# Designing a minibinder against a Knr4/Smi1-like protein

The target is a Knr4/Smi1-like domain-containing protein from Bacillota.

Target sequence: MDDLFEHFQTLSMDKSLLSLEPGSIEFPYFCYPVNAVPIGFEGCILYCFLPEYGGMVFAANPESCADRCVYPLAQTFSDFLRLILACGSANPVEQIAWMSRELFENHLRAERAIQTEAQKAALELLQGTFGLTPMEDPFAYVKALQASFDDSKIQYSDEYYDCTGLERPGQE

Starting binder: MSKKEKDKIVEERLEEALSDPGLTKEELLEKVEAILGEFVELSEEIKGMLDRVLDRIFKFGIPSVETNVRVIKIIYKEARRRNQ

This is the structural model for those sequences.
């Protein structure tokens, strides 16, 4: 975690326009990793860093349609911002985990059609502040990252295993 | 009745309800809440989760019944955890 994330935190904007609402982990959902460092929230969805994975950005979503509730979205926070610039907010980036390319592209088209002036201004401020370009192919980027991802370092709570029925590491 | 027996009953009833193409979102939500509510108390937060999951099912027409049952069954187990 570096100066770019600290700068993002101090940026004067309504981060809910990016689906990154401020908040804290006081009463975590079952799937939230125990060491998660929050970036922001979209309802029950936590966007976070996991210290075991350095600067990689994750989503933890107790309502996820994907095979797992926790998955990477970006290799770095910089790439996460580039994904947001391309997709309009964190929401379409997170949904790539379970969507086909066709469904994702249709979803983005629908989202762009209802984008507000406030949302556009937030994206312009983000781009202007950091000098970043939108990610060229956000779908391919996220799918490739998730396909190669080794989830063995994610530190889940006991509640996670109780709710999902998945086997704890080191058990038969 | 054991937790495993309750889980099986919930799963079977969810499969039946989610497989019914004739239900509106509101009718399905009412059935899902009734199925879960037989065994656990549903907070407003849990009801909100169910509402959002069903919105997704009706908006996108996916994923499979199997995936939807899995997601809702996990929400049921979260509700049970919060009751304890």
């Amino acid at each position: 975690m570096d100066d770019l994330f600290e700068h993002f935190q101090t940026l004067s904007m309504d981060k809910s326009l990016l689906s990154l609402e401020p908040g804290s982990i006081e009463f975590p959902y079952f799937c939230y990793p125990v060491n998660a460092v929050p970036i922001g929230f979209e309802g029950c969805i936590l966007y976070c860093f996991l210290p075991e994975y350095g600067g990689m950005v994750f989503a933890a979503n107790p309502e996820s349609c994907a095979d797992r509730c926790v998955y990477p979205l970006a290799q770095t926070f910089s790439d996460f911002l580039r994904l947001i610039l391309a997709c309009g907010s964190a929401n379409p980036v997170e949904q790539i985990a379970w969507m086909s390319r066709e469904l994702f592209e249709n979803h983005l088209r629908a989202e762009r059609a209802i984008q507000t002036e406030a949302q556009k201004a937030a994206l312009e401020l983000l781009q202007g502040t950091f000098g970043l370009t939108p990610m060229e192919d956000p779908f391919a980027y996220v799918k490739a990252l998730q396909a190669s991802f080794d989830d063995s370092k994610i530190q889940y709570s006991d509640e996670y295993y109780d709710c999902t029925g998945l086997e704890r590491p080191g058990q038969e | 009745m054991s937790k495993k027996e309750k889980d099986k009953i919930v799963e079977e009833r969810l499969e039946e309800a989610l497989s019914d193409p004739g239900l509106t979102k509101e009718e399905l939500l009412e059935k899902v809440e009734a199925i879960l509510g037989e065994f656990v108390e549903l907070s407003e937060e849990i009801k909100g989760m169910l509402d959002r999951v069903l919105d997704r099912i009706f908006k996108f027409g996916i994923p499979s019944v199997e995936t939807n049952v899995r997601v809702i069954k996990i929400i049921y187990k979260e509700a049970r955890r919060r009751n304890q």

All structures and effects on binding described here are computed predictions, not measurements.

1. What does Arg56Leu, in the binder's helix 3, do? Predicted binding is greatly reduced, and the starting binder remains the working design. Arg56 hydrogen-bonds to the backbone of target Glu63 and lies against Cys65 and Trp98. With leucine, the binder cannot be placed reliably. A long, positively charged side chain probably suits this spot beside an acidic residue.

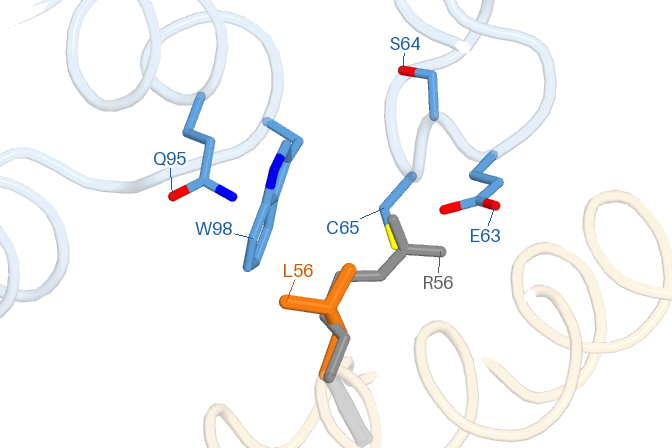
Arg56Leu near target Glu63, Cys65 and Trp98, with the old side chain gray, the new one orange and target residues blue. Here and below, any dashes link polar atoms that lie close in one sampled model; the text counts only contacts that most of the models share.

2. How does Lys77Leu, in helix 4, fare? It is predicted to improve binding and enters the working design. Lysine touches target Cys163, while leucine also reaches Phe30 and Thr164, a largely nonpolar patch that plausibly prefers an uncharged partner. Binder Ile74 also gains contact with target Pro62 and Cys69.

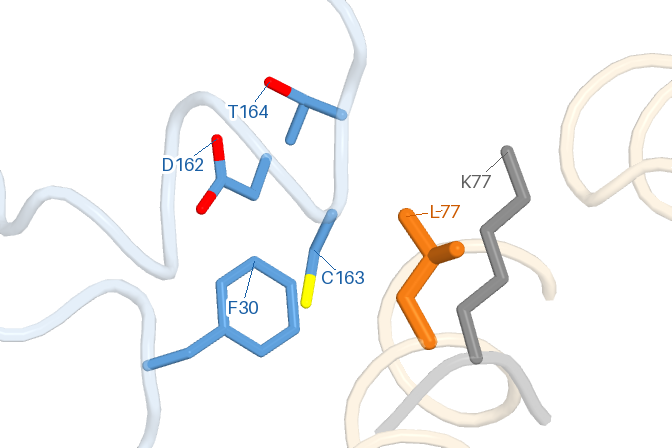
Lys77Leu near target Phe30, Cys163 and Thr164.

3. What follows from Arg56Lys/Arg70Lys/Leu77Arg, across helices 3 and 4? Predicted binding is reduced, so the mutations are dropped. Both lysines only graze the target, losing Arg56's bonds to target Glu63 and Arg70's hydrogen bonds to the backbone of target Ser64 and Ala66. Arg77 bonds to the backbone of target Cys163 but gives up Phe30 and Thr164. No single mutation can be blamed.

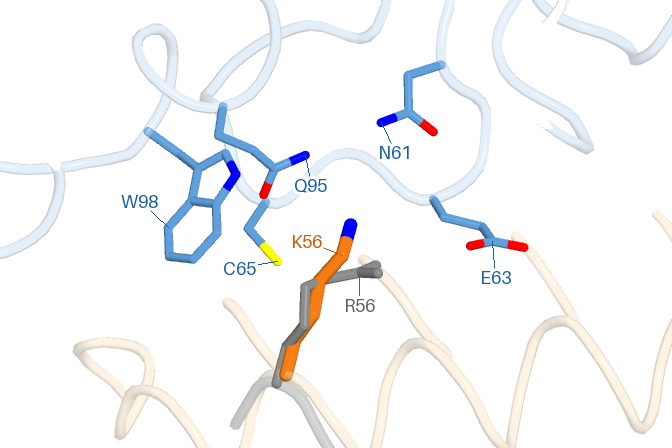
Arg56Lys near target Glu63, Cys65 and Trp98.

4. What is the effect of Phe60Asn, in helix 3? It is predicted to impair binding, and Phe60 stays. The ring rests against target Trp98, Met99 and Leu103. Asparagine loses Met99, and nearby binder Ile62 loses target Cys65 and Trp98. A small polar amide is probably a poor cover for this hydrophobic surface.

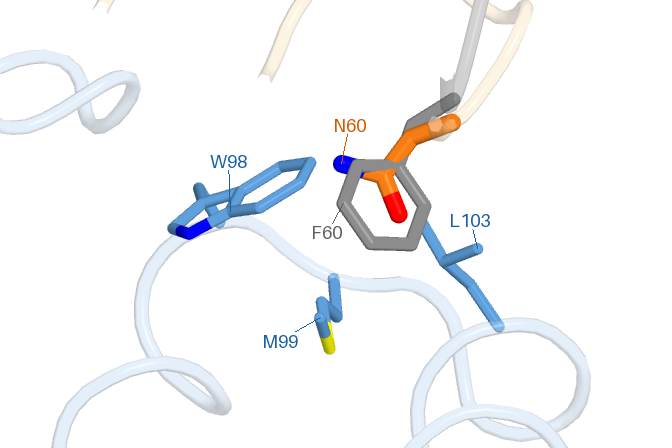
Phe60Asn near target Trp98, Met99 and Leu103.

5. How does the binder respond to Arg56Tyr/Thr67Ile/Arg82Tyr, in helices 3 and 4? Predicted binding is sharply reduced, and the set is discarded. No dependable complex emerges. Originally, Thr67 touches target Cys65, Arg82 brushes Tyr29, and Arg56 forms a salt bridge with Glu63. Losing the charge at 56 may matter, as in step 1, but it is not isolated here.

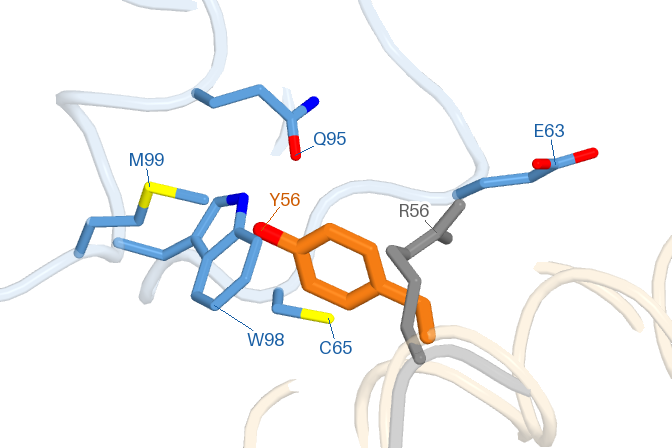
Arg56Tyr, laid onto the working design's pose, near target Glu63, Cys65 and Trp98.

6. What about Glu45Ser/Phe60Ile/Arg70Ser, in the same two helices? They are predicted to impair binding severely and are not kept. The binder's position becomes uncertain. The serines are probably too short to reproduce Glu45's hydrogen bond to target Tyr29 or Arg70's to the target backbone, and isoleucine offers Trp98 no aromatic face. Their separate costs are unknown.

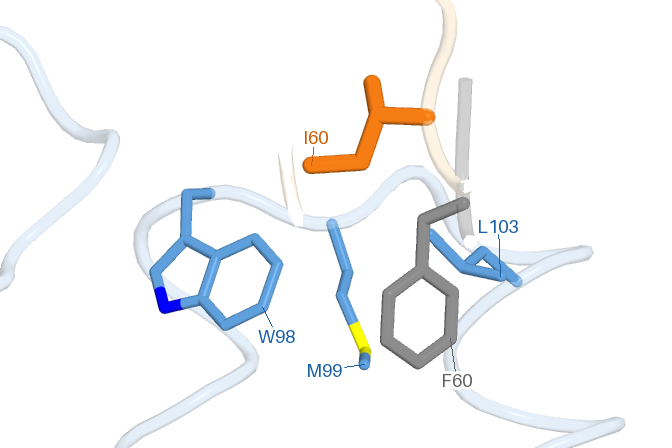
Phe60Ile near target Trp98, Met99 and Leu103.

7. What does Arg56Lys do alone? Predicted binding is essentially unchanged, and the working design keeps arginine. Lysine still lies against target Cys65 and Trp98 but makes neither the hydrogen bond nor the salt bridge to Glu63. Those bonds therefore seem dispensable if a long, positive side chain remains. The loss in step 3 probably involves the other mutations.

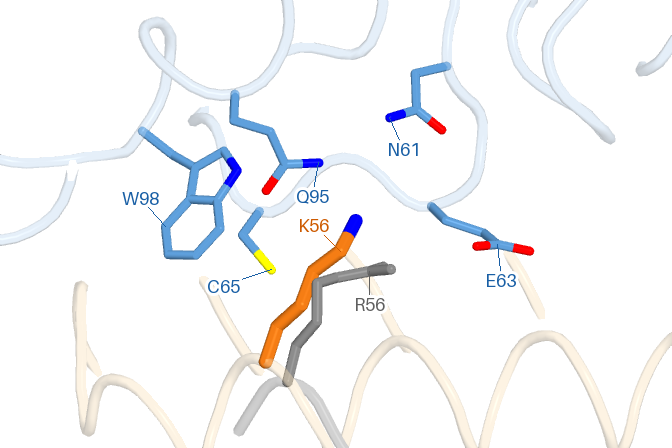
Arg56Lys near target Glu63, Cys65 and Trp98.

8. What happens with Arg56Lys/Pro63Phe/Ile74Leu, spanning helix 3, the following loop and helix 4? Predicted binding is improved, and all three join the working design. Binder Pro63 has no steady contact at this stage, whereas phenylalanine meets target Cys65 and Trp98. Leu74 keeps isoleucine's partners, target Phe30, Pro62 and Cys69, and Lys56 retains Trp98. Added nonpolar contact may help, but neither Phe63 nor Leu74 is tested alone.

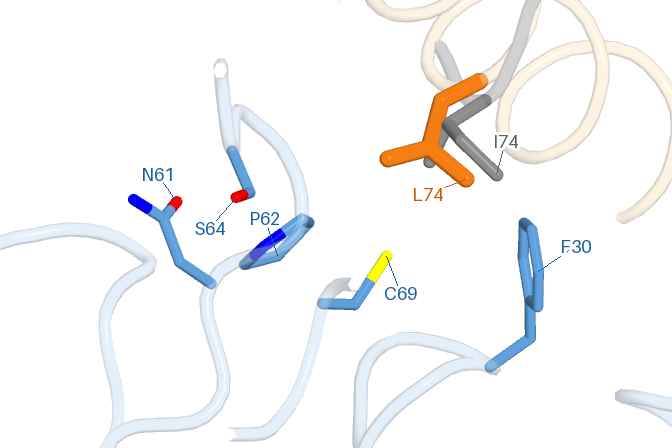
Ile74Leu near target Phe30, Pro62 and Cys69.

9. How does Arg81Glu, in helix 4, turn out? Predicted binding is heavily reduced, so Arg81 stays. Arginine forms a salt bridge with target Glu159 and a hydrogen bond to the backbone of Pro28. Glutamate loses both, although it still touches target Phe30 and Cys163. Its negative charge probably also repels Glu159.

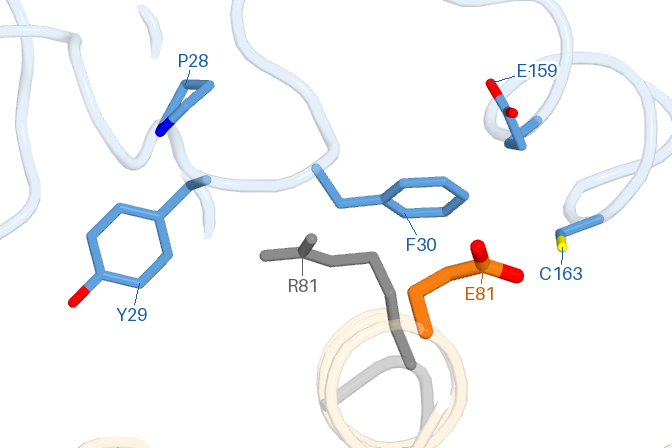
Arg81Glu near target Pro28, Phe30, Glu159 and Cys163.

10. What comes of Arg52Lys/Phe63Leu/Leu77Phe, in helix 3, the loop and helix 4? The combination is predicted to impair binding greatly and is dropped. Lys52 preserves arginine's salt bridge to target Glu63. Binder Leu63 keeps target Trp98 but loses Cys65, while Phe77 keeps target Cys163 and trades Phe30 for Thr164. These modest shifts do not readily explain so large a loss.

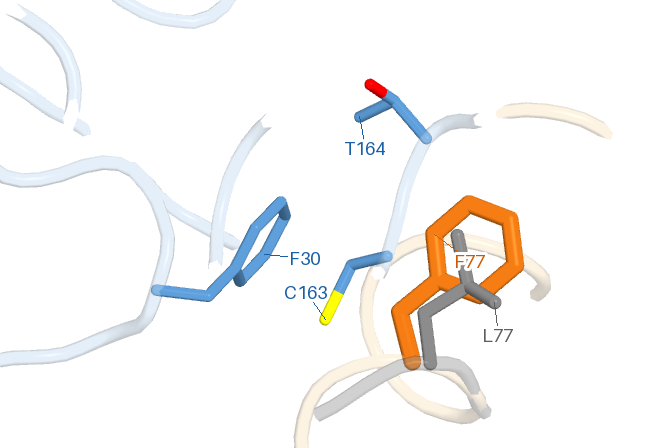
Leu77Phe near target Phe30, Cys163 and Thr164.

11. What do Glu11Met/Ile57Lys/Ser64Asp, in helix 1, helix 3 and the loop, do? Predicted binding is improved, and the working design takes all three. None of these binder positions has a steady target contact before or after, so contacts do not explain the gain. An effect on the binder's own fold is possible.

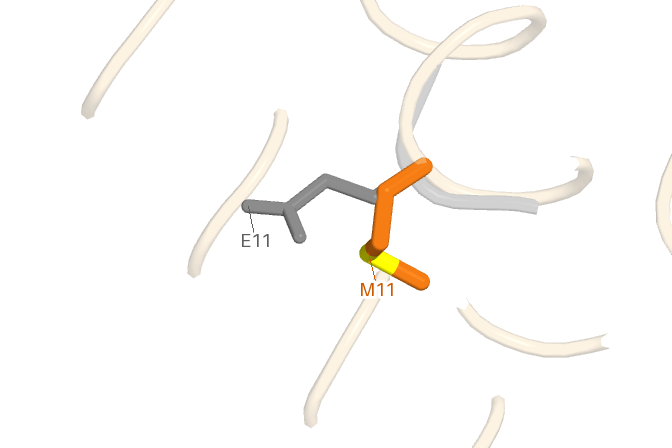
Glu11Met, with no target residue close enough to draw.

12. How do Met49Gly/Lys56Pro/Leu74His, in helices 3 and 4, fare? Predicted binding is drastically reduced, and none is kept. No reliable binding arrangement is found. Beforehand, Met49 touches target Tyr29, Pro62 and Glu63, Lys56 meets Cys65 and Trp98, and Leu74 sits against Phe30, Pro62 and Cys69. Glycine and proline tend to destabilize helices, and histidine brings polarity to a nonpolar site, so any of them could contribute.

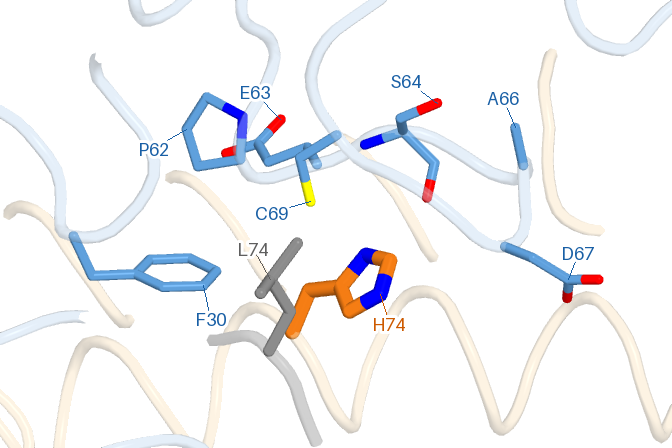
Leu74His near target Phe30, Pro62 and Cys69.

13. What is the result of Glu15Ser/Asn68Asp/Lys73Arg, in helices 1 and 4? Predicted binding stays about level, and the working design stands. None of the original residues contacts the target steadily, and of the replacements only Arg73 comes close, skimming target Thr164. These positions appear tolerant of such polar substitutions.

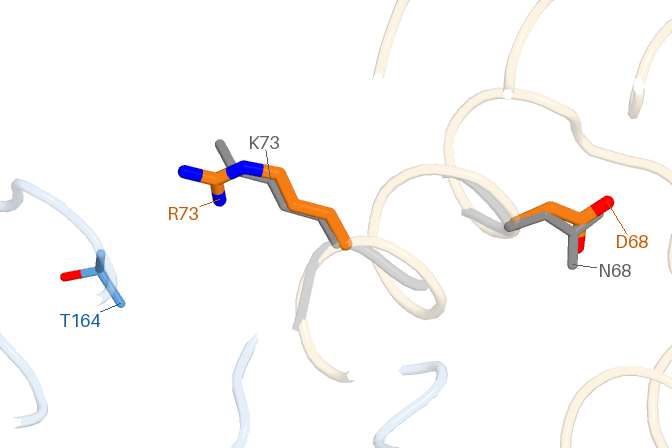
Lys73Arg and Asn68Asp, with target Thr164.

14. What does Glu78Lys, in helix 4, do? It is predicted to impair binding strongly, so Glu78 remains. Glutamate lies against target Tyr29 and Phe30 and hydrogen-bonds to the Phe30 backbone. With lysine, the complex cannot be modelled with confidence. The likely reason is that a carboxylate can accept a hydrogen bond from a backbone NH, which lysine's amine cannot.

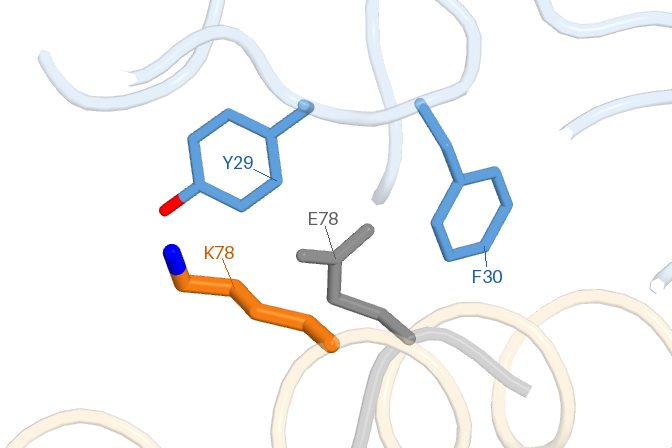
Glu78Lys near target Tyr29 and Phe30.

15. How does Arg52Lys fare alone? Predicted binding is greatly reduced, and Arg52 is retained. Both side chains form a salt bridge with target Glu63, so the contacts leave the loss unexplained. Arginine's broader, flat charged group may hold the glutamate in a better geometry. This mutation could also account for much of the loss in step 10.

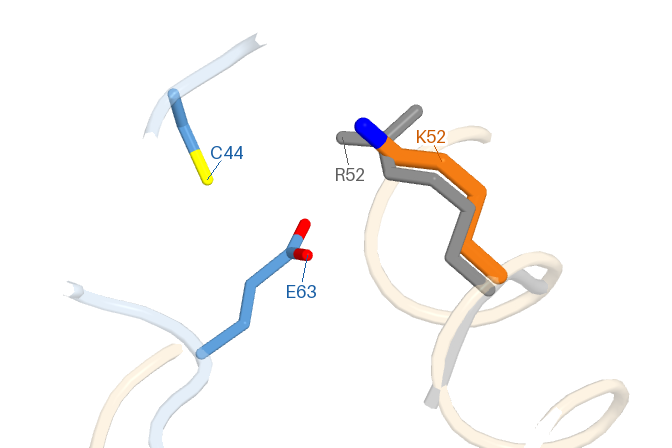
Arg52Lys near target Cys44 and Glu63.

16. What happens with Arg82Gln, in helix 4? Predicted binding is practically unchanged, and the mutation is not adopted. Arginine only brushes target Tyr29, and glutamine makes no steady contact, while binder Glu45 settles against that tyrosine. Position 82 seems to contribute little.

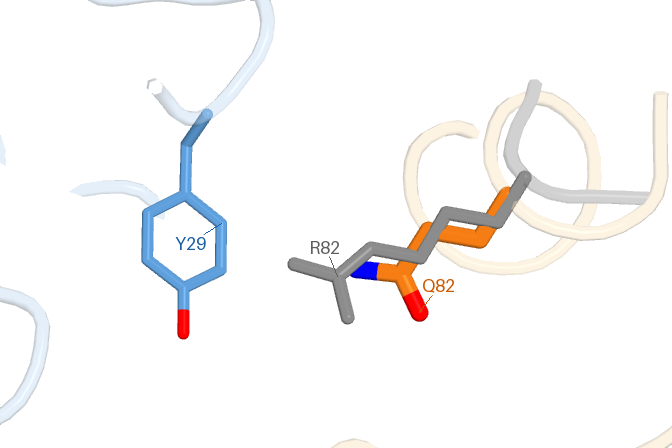
Arg82Gln near target Tyr29.

The best design overall is the one from step 11, carrying Glu11Met/Arg56Lys/Ile57Lys/Pro63Phe/Ser64Asp/Ile74Leu/Lys77Leu. Its predicted binding is greatly improved over the start, and its interface is modelled with confidence.

Final binder: MSKKEKDKIVMERLEEALSDPGLTKEELLEKVEAILGEFVELSEEIKGMLDRVLDKKFKFGIFDVETNVRVIKLIYLEARRRNQ

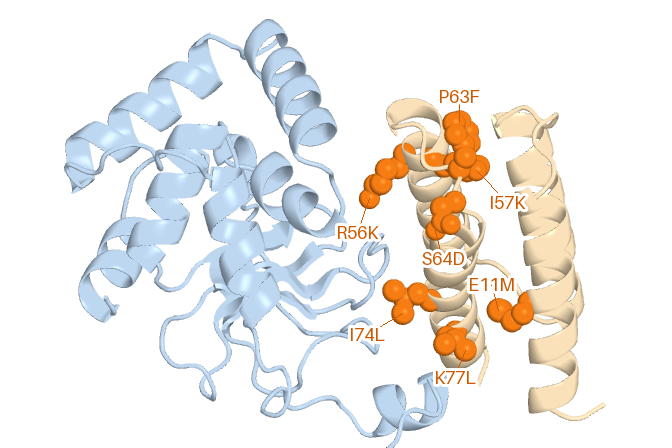
The final complex, with the target pale blue, the binder pale orange and side chains that differ from the start as orange spheres.

The predictions favor a binder that covers the target's nonpolar patches from helices 3 and 4. Phenylalanine suits binder position 60, against target Trp98, Met99, Leu103 and His107. Leucine suits position 77, against target Phe30, Cys163 and Thr164. Met49 and Leu74 supply further nonpolar contact around target Pro62, though neither is tested alone. Binder Phe63 arrives in a favorable combination, but its contacts do not persist in the final model.

Among polar residues, the predictions favor arginine at binder position 52 for target Glu63, glutamate at 78 for the Phe30 backbone, and arginine at 81 for Glu159 and the Pro28 backbone. Position 56 accepts arginine or lysine beside target Trp98. Binder Glu45 and Arg70 add hydrogen bonds, although their individual worth is unknown.

The predictions argue against reversing the charge at binder position 78 or 81, putting leucine at 56 or a small polar residue at 60, and swapping arginine for lysine at 52. They also disfavor a combination that puts glycine and proline in helix 3.